An arginine projects from a helix of the target, a Holliday junction resolvase from Eubacteriales, offering a partner both a charged tip and a hydrocarbon stem. Against this helix lies a helical minibinder of 93 residues. All structures and effects described here are computed predictions, untested by experiment.

Target sequence: MGAKSQRKGRSGELELARLLQGYGYDVQPGRAQSYGEVPDLSGLPGVHIECKRNERLNVPEAMAQAVRDAERFQDGAPTVFHRRNRSGWLVTQRLEDWMEISQNLTHKKGELNHERKDYSDHPRPL

Starting binder: SEEEKKEIKKLAKEFLKILKKEYKKFLKEMGGKLARYLAVVIALQKIEEKAEKFAKKHGVDFDEFYAELMEIIASPEVDKEFKKIYEEVLKEL

The two are predicted to dock like this:
Amino acid sequence: MGAKSQRKGRSGELELARLLQGYGYDVQPGRAQSYGEVPDLSGLPGVHIECKRNERLNVPEAMAQAVRDAERFQDGAPTVFHRRNRSGWLVTQRLEDWMEISQNLTHKKGELNHERKDYSDHPRPL
Amino acid sequence: SEEEKKEIKKLAKEFLKILKKEYKKFLKEMGGKLARYLAVVIALQKIEEKAEKFAKKHGVDFDEFYAELMEIIASPEVDKEFKKIYEEVLKEL
């Protein structure tokens, strides 16, 4: 991977860290000198962050890399955070991980009898 | 180039200025956690737009220019100011 692609990838990591810090998570980018010793991003509980800033992303390959890296670092469920220029961030994760998050979120909100939005009226993006 | 370095410094200052303005605005409308997140989203969006305009005007590669900008925004100096903004705005409430 060339120097230009590496710098673009790094910029995505720095941007994502800022966004997640805004939401209240102490997410930190790894150091360049620590290449291969730490994950590219850390600090999001239960989640292994695989960060991609590509105009043409091969999502299955990105997920496979995230799975391998999550296994290597043992830092959480493999999750790809990705964007194109001039587009918002998207998150891709395995179906089983999404279902686990969805069930846990519903359980926590249901403890206060909190009203849920009806997603059947909102078309899925795919 | 020196012109690129000047613009990056300007945009990093604008990032902090926009962040402060948007955070104050969103705090009046919503909870603090959401206000912080949205302020960062807006500030980054506006900085990306300005970086793209600069790159087009000067024939500079946007991805490389933006990468240099993000390094400065993530720098310890800017990070210190970033965290200070949240404290300053809360004191003004």
């Amino acid at each position: 991977m060339g120097a230009k692609s590496q710098r673009k990838g790094r910029s995505g990591e720095l941007e994502l860290a800022r966004l997640l810090q805004g939401y209240g998570y102490d997410v930190q980018p790894g150091r360049a000198q620590s290449y291969g010793e730490v994950p590219d991003l850390s600090g999001l509980p239960g989640v292994h962050i695989e960060c991609k800033r590509n105009e043409r992303l091969n999502v299955p390959e990105a997920m496979a890399q995230a799975v391998r890296d999550a296994e290597r670092f043992q830092d959480g469920a493999p999750t790809v955070f990705h964007r194109r220029n001039r587009s918002g961030w998207l998150v891709t994760q395995r179906l089983e991980d999404w279902m686990e998050i969805s069930q846990n979120l519903t359980h926590k909100k249901g403890e206060l009898n909190h009203e849920r939005k009806d997603y059947s009226d909102h078309p899925r993006p795919l | 180039s020196e012109e690129e370095k000047k613009e990056i410094k300007k945009l990093a200052k604008e990032f902090l200025k926009i962040l402060k303005k948007e955070y104050k605005k969103f705090l009046k409308e919503m909870g603090g956690k959401l206000a912080r997140y949205l302020a960062v989203v807006i500030a980054l969006q506006k900085i990306e737009e300005k970086a793209e305009k600069f790159a087009k005007k000067h024939g500079v590669d946007f991805d490389e220019f933006y990468a240099e900008l993000m390094e400065i925004i993530a720098s310890p100096e800017v990070d210190k100011e970033f965290k200070k903004i949240y404290e300053e705005v809360l004191k003004e409430l």

The arginine is the target's Arg18. To one side lie its Leu19, Gly22 and Tyr23; to the other, Glu15 and a basic region including Arg7, Lys8, Arg53, Arg83 and Arg86. Every mutation is in the binder, and each variant is compared with the parent sequence, the best design so far.

With phenylalanine 82 to serine, predicted binding comes out weaker than for the parent sequence. The ring, in the binder's fourth helix, rests against target Arg18. Serine is probably too small to replace it, though the variant cannot be placed reliably on the target.

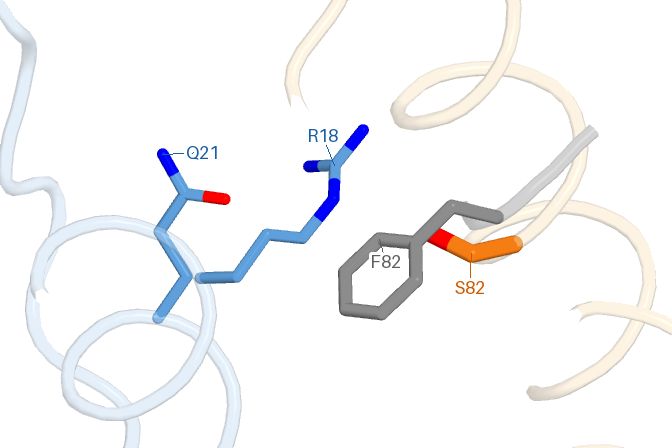
Phenylalanine 82 to serine, overlaid on the parent's pose, with the old side chain gray, the new one orange, and target Arg18 and Gln21 blue. Dashes in these pictures mark polar contacts in a single prediction; the discussion ignores those that don't recur across predictions.

If the binder takes valine 40 to glutamate and aspartate 63 to glutamate, its complex is expected to form less readily. Val40, in the second helix, covers target Arg18 and Leu19; Asp63, in the third, pairs with target Lys8 and hydrogen-bonds to Asn85. No dependable structure emerges, and this variant alone cannot apportion the loss.

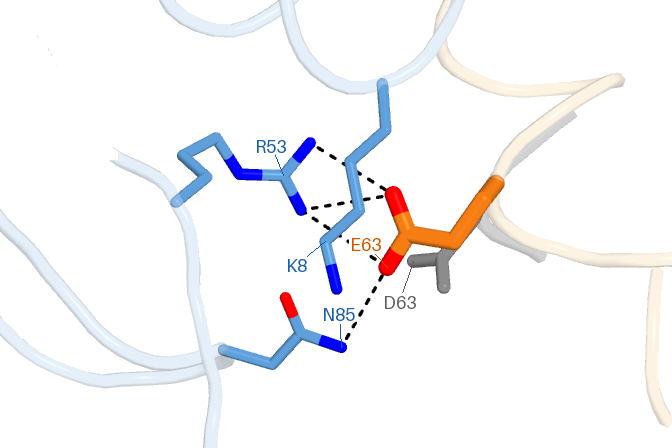
Aspartate 63 to glutamate, with target Lys8, Arg53 and Asn85.

Between the parent sequence and the aspartate 63 to glutamine variant, the better predicted binder is the parent, by far. Glutamine can form hydrogen bonds but cannot keep the salt bridge to target Lys8. The missing charge is a plausible cause, although the new binding geometry is uncertain.

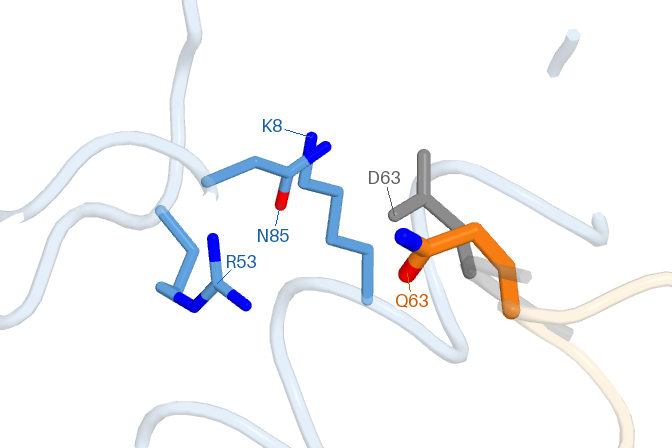
Aspartate 63 to glutamine, with target Lys8, Arg53 and Asn85.

Consider aspartate 63 to glutamate alone. It leaves predicted binding about the same, and the parent stays. The longer acid still touches target Lys8 and bonds to Asn85, while its salt bridge moves to Arg53. Charge seems to matter more than length here, which points to glutamate 40 as the liability in the earlier pair.

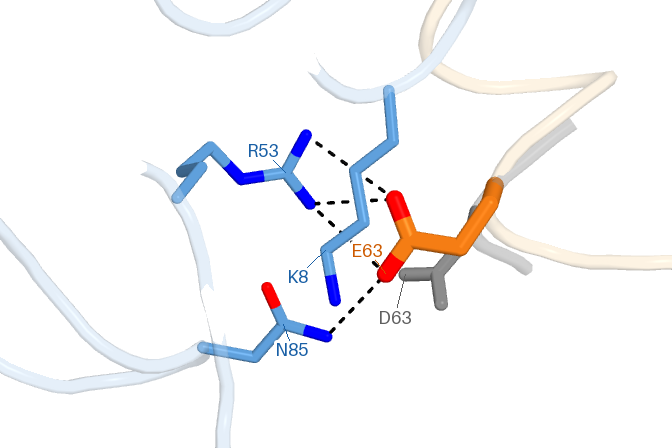
Aspartate 63 to glutamate, beside target Lys8, Arg53 and Asn85.

For arginine 36 to leucine, modelled binding is essentially unchanged, and the mutation is not kept. This second-helix position trades a hydrogen bond to the backbone of target Gln21 for packing against Gly22, apparently an even exchange.

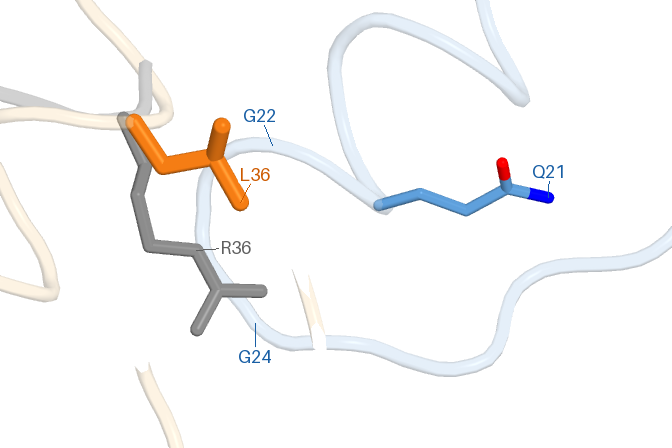
Arginine 36 to leucine, with target Gln21, Gly22 and Gly24.

With tyrosine 37 to phenylalanine, predicted binding comes out stronger, and the variant becomes the parent sequence. The ring, on the second helix, still lies against target Leu19 and Tyr23. A backbone hydrogen bond to target Gly22 disappears, while binder Phe82 gains contact with target Gln21. This largely nonpolar patch may prefer a ring without a hydroxyl.

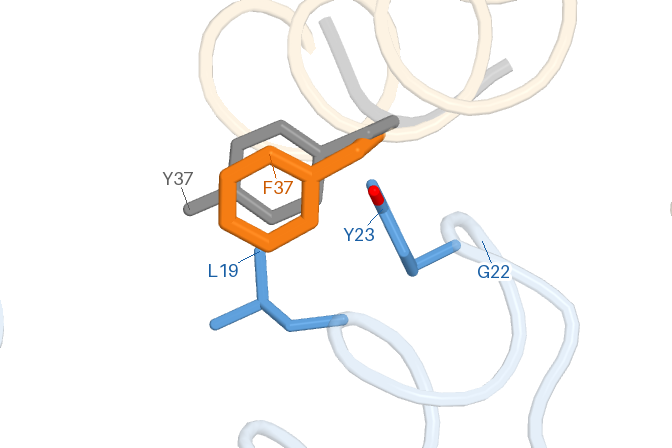
Tyrosine 37 to phenylalanine, with target Leu19, Gly22 and Tyr23.

If the binder takes methionine 70 to isoleucine, its complex is expected to form far more readily, and the mutation is carried forward. Both side chains reach from the third helix to target Ser11, Leu14 and Glu15, so direct contacts do not explain the gain. The branched, less flexible isoleucine may fit at a lower entropic cost. Neighbours also rearrange: binder Glu48 gains a salt bridge to target Arg53, while binder Glu71 loses one to target Arg10.

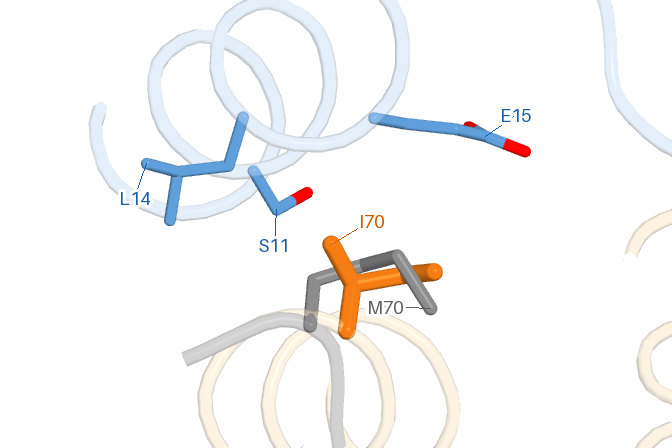
Methionine 70 to isoleucine, with target Ser11, Leu14 and Glu15.

Between the parent sequence and the phenylalanine 37 to lysine variant, the parent is much the better predicted binder. Lysine reaches target Tyr23 but leaves Leu19, and binder Lys33 and Arg36 lose their holds on target Tyr23 and Gly22. A flexible, charged chain appears a poor substitute for a ring on this patch.

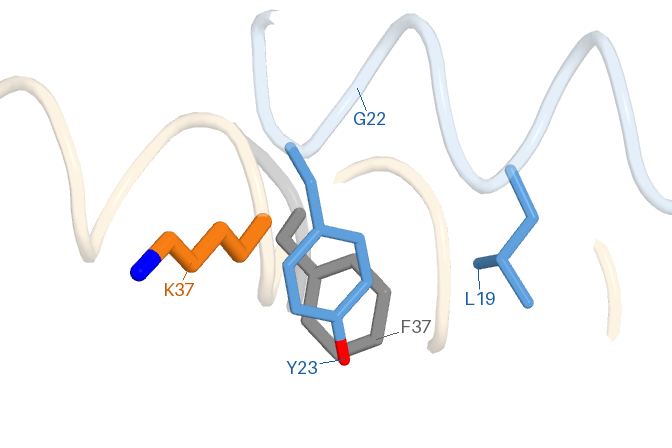
Phenylalanine 37 to lysine, with target Leu19, Gly22 and Tyr23.

Consider phenylalanine 82 to glutamate. It greatly weakens predicted binding. An acid might seem a natural partner for target Arg18, yet it finds no lasting contact; the binder shifts, and its Phe37 leaves target Leu19. Together with the serine result, this suggests that position 82 serves as a broad surface for the arginine to lie against.

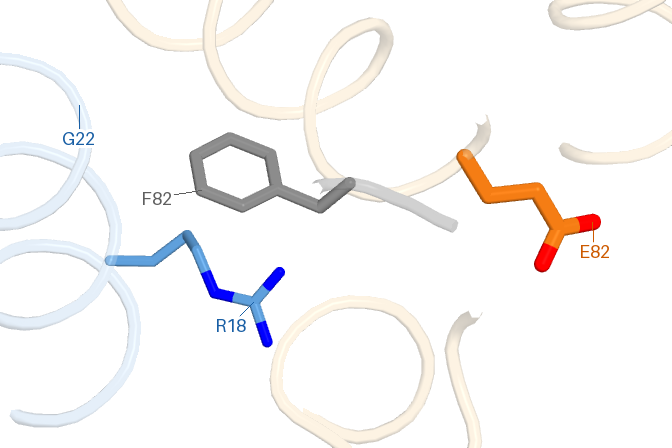
Phenylalanine 82 to glutamate, with target Arg18 and Gly22.

For arginine 36 to serine with phenylalanine 37 to alanine, modelled binding deteriorates. Neither small residue engages the target steadily, so the bond to its Gly22 and the cover over Leu19 and Tyr23 vanish. The binder moves, drawing its Val40 away from target Arg18 and Leu19. Loss of the ring is a likely contributor, but is not isolated here.

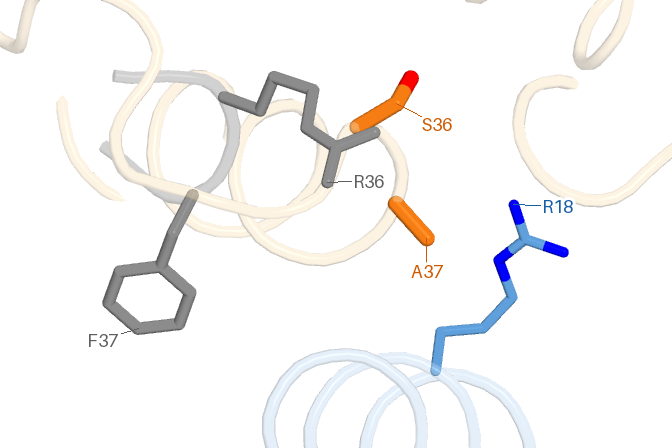
Arginine 36 to serine and phenylalanine 37 to alanine, with target Arg18 and the parent overlaid on the new pose.

With phenylalanine 37 to lysine and valine 40 to glutamate, predicted binding comes out far weaker. Lys37 retains only target Tyr23, and Glu40 merely grazes target Arg18 and Gly22. Target Leu19 loses contact with both positions and with binder Val41, consistent with a patch that tolerates charge poorly.

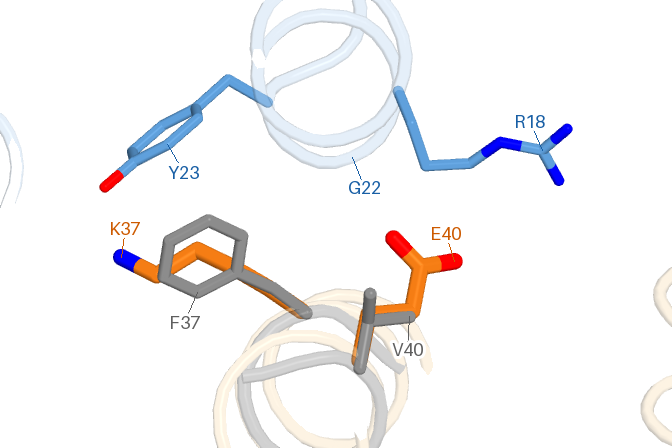
Phenylalanine 37 to lysine and valine 40 to glutamate, with target Arg18, Gly22 and Tyr23 and the parent overlaid on the new pose.

If the binder takes phenylalanine 62 to methionine, its complex is expected to form much less readily. The ring, at the start of the third helix, meets Asn85 in a target loop. Its flat shape may support that contact or the binder's own fold, but the variant yields no trustworthy arrangement to distinguish these possibilities.

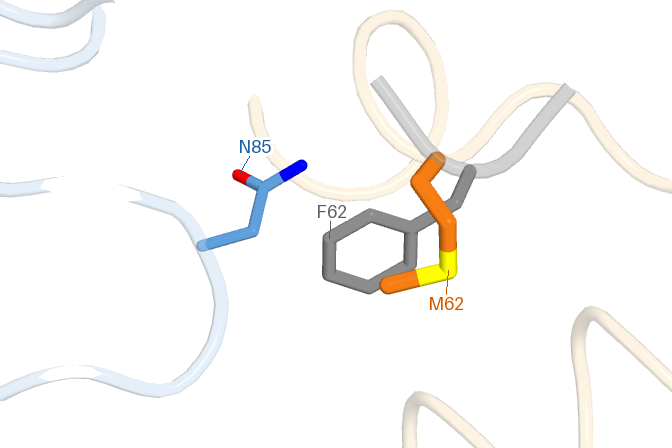
Phenylalanine 62 to methionine, overlaid on the parent's pose, with target Asn85.

Between the parent sequence and the alanine 74 to serine variant, neither is clearly the better predicted binder, so alanine stays. Both small residues touch target Leu14 from the end of the third helix, and the hydroxyl appears to add nothing.

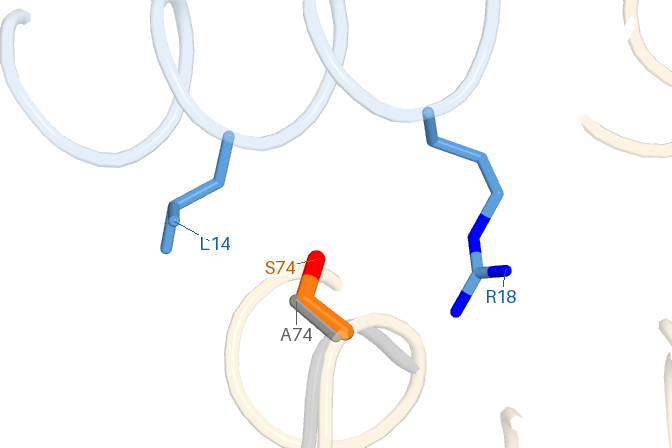
Alanine 74 to serine, with target Leu14 and Arg18.

Consider arginine 36 to valine together with alanine 67 to aspartate. The pair sharply lowers predicted binding. Val36 leans on target Gly22 in place of bonding to its backbone. Asp67, in the third helix, keeps alanine's contact with target Arg7 and adds a hydrogen bond to Ser11 and a salt bridge to Arg53. Binder Glu48, however, loses its own bridge to that same Arg53. Competition between the acids, or the cost of stripping water from aspartate, could be responsible, though valine's part is unknown.

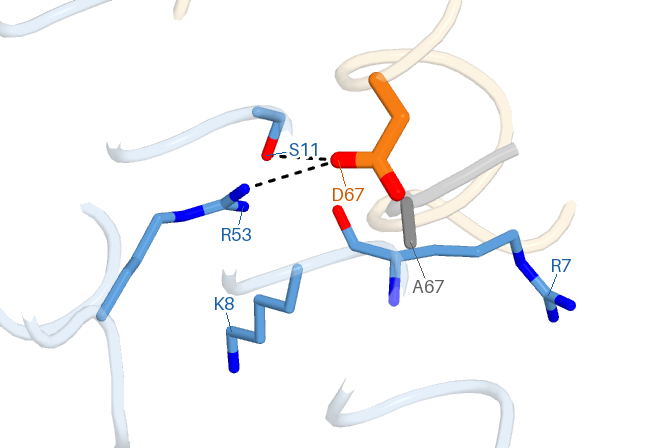
Alanine 67 to aspartate, with target Arg7, Lys8, Ser11 and Arg53.

For valine 40 to tryptophan with leucine 44 to phenylalanine, modelled binding improves, and both enter the parent sequence. Position 40 keeps target Arg18 and exchanges Leu19 for Gly22. One turn along the second helix, position 44 keeps target Glu15 and Leu19 and adds Arg18, which also gains a hydrogen bond to the backbone of binder Ser75. The rings probably enclose the arginine more fully, but neither can be credited alone.

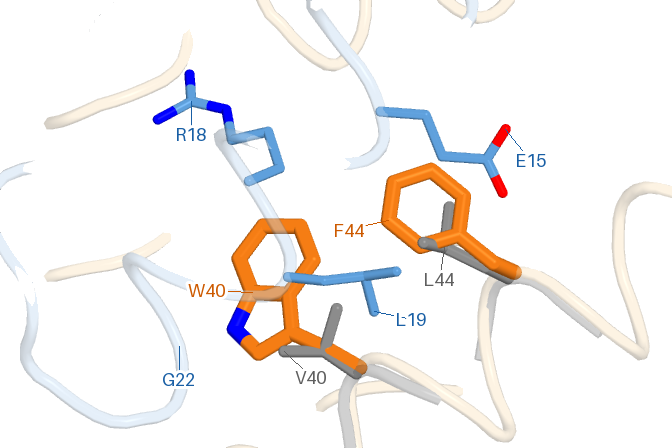
Valine 40 to tryptophan and leucine 44 to phenylalanine, with target Glu15, Arg18, Leu19 and Gly22.

With phenylalanine 37 to tryptophan, predicted binding comes out weaker. The larger ring keeps target Tyr23 but moves from Leu19 to Gly22. Binder Trp40 loses that glycine, and binder Ile73 loses its backbone bond to target Arg18, suggesting that neighbouring tryptophans crowd the site.

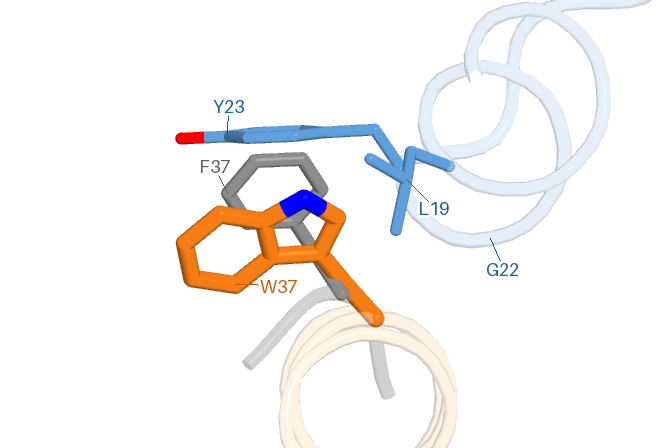
Phenylalanine 37 to tryptophan, with target Leu19, Gly22 and Tyr23.

If the binder takes glutamate 29 to lysine and lysine 50 to leucine, its complex is expected to form about as readily, and the parent stands. These positions, in the first and second helices, have no persistent contact with the target before or after, which probably explains their tolerance.

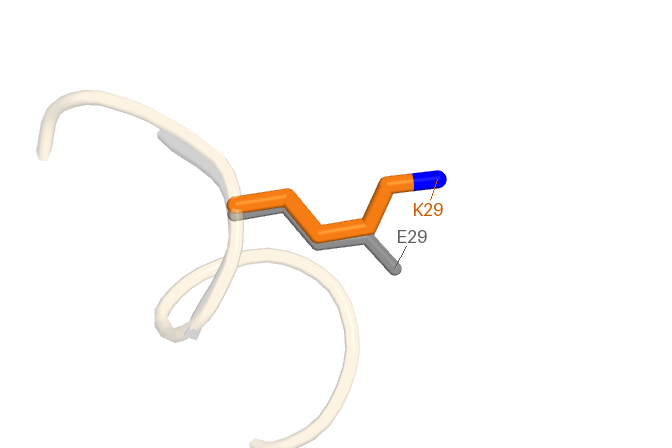
Glutamate 29 to lysine, with no target residue near enough to draw.

Between the parent sequence and the leucine 34 to phenylalanine variant, neither has a clear predicted advantage, and leucine remains. On the second helix, the ring turns a glancing approach to target Tyr23 into full contact. Extra packing at this edge of the site seems to be worth little.

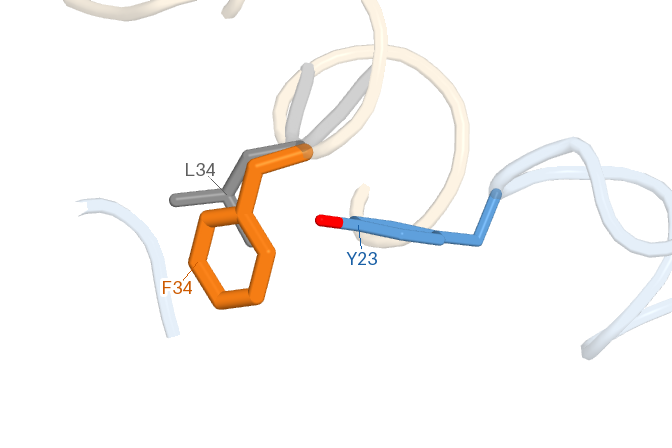
Leucine 34 to phenylalanine, with target Tyr23.

Consider glutamate 48 to asparagine with phenylalanine 62 to lysine. Together they severely impair predicted binding. Glu48, on the second helix, bridges target Arg53 and Arg83 and bonds to the backbone of Arg86, while binder Phe62 meets target Asn85. Removing an acid and adding a base near these arginines is plausibly unfavorable, as is losing the ring, but the variant has no reliable structure and the effects cannot be separated.

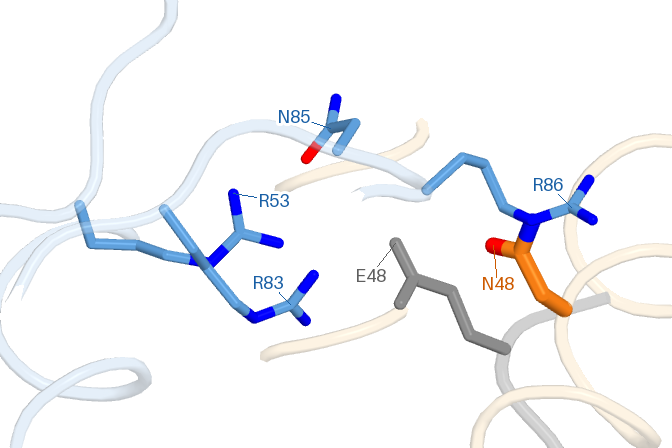
Glutamate 48 to asparagine, overlaid on the parent's pose, with target Arg53, Arg83, Asn85 and Arg86.

The best design combines tyrosine 37 to phenylalanine, methionine 70 to isoleucine, valine 40 to tryptophan and leucine 44 to phenylalanine. It is predicted to bind far better than the starting binder, and its interface is modelled with confidence.

Final sequence: SEEEKKEIKKLAKEFLKILKKEYKKFLKEMGGKLARFLAWVIAFQKIEEKAEKFAKKHGVDFDEFYAELIEIIASPEVDKEFKKIYEEVLKEL

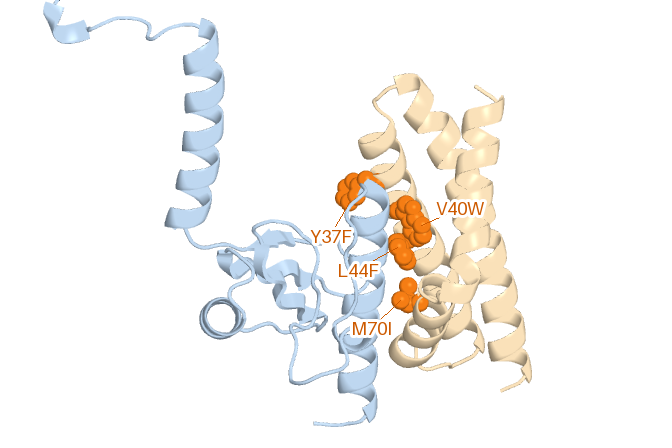
The whole final complex, with the target pale blue, the binder pale orange and the side chains that differ from the start as orange spheres.

The predictions favor a binder that surrounds target Arg18 and Leu19 with aromatic side chains: phenylalanine at 82, the pair of tryptophan 40 and phenylalanine 44, and phenylalanine at 37 in preference to tyrosine or tryptophan. The arginine's polar tip is met by binder Asp79 and the backbone of residues 73 to 75. On the binder's third helix, isoleucine is strongly favored over methionine at 70, as is phenylalanine over methionine at 62.

Toward the target's basic region, the models favor an acid of either length at binder position 63, and probably the glutamate at 48, though that is never varied alone. Binder positions 29, 34, 50 and 74 tolerate the mutations tried, and 36 accepts leucine. The predictions argue against small or charged replacements for the rings at 37 and 82, against an acid at 40 and, less certainly, against one at 67. Even on so basic a surface, a new acid is not expected to make up for lost nonpolar packing.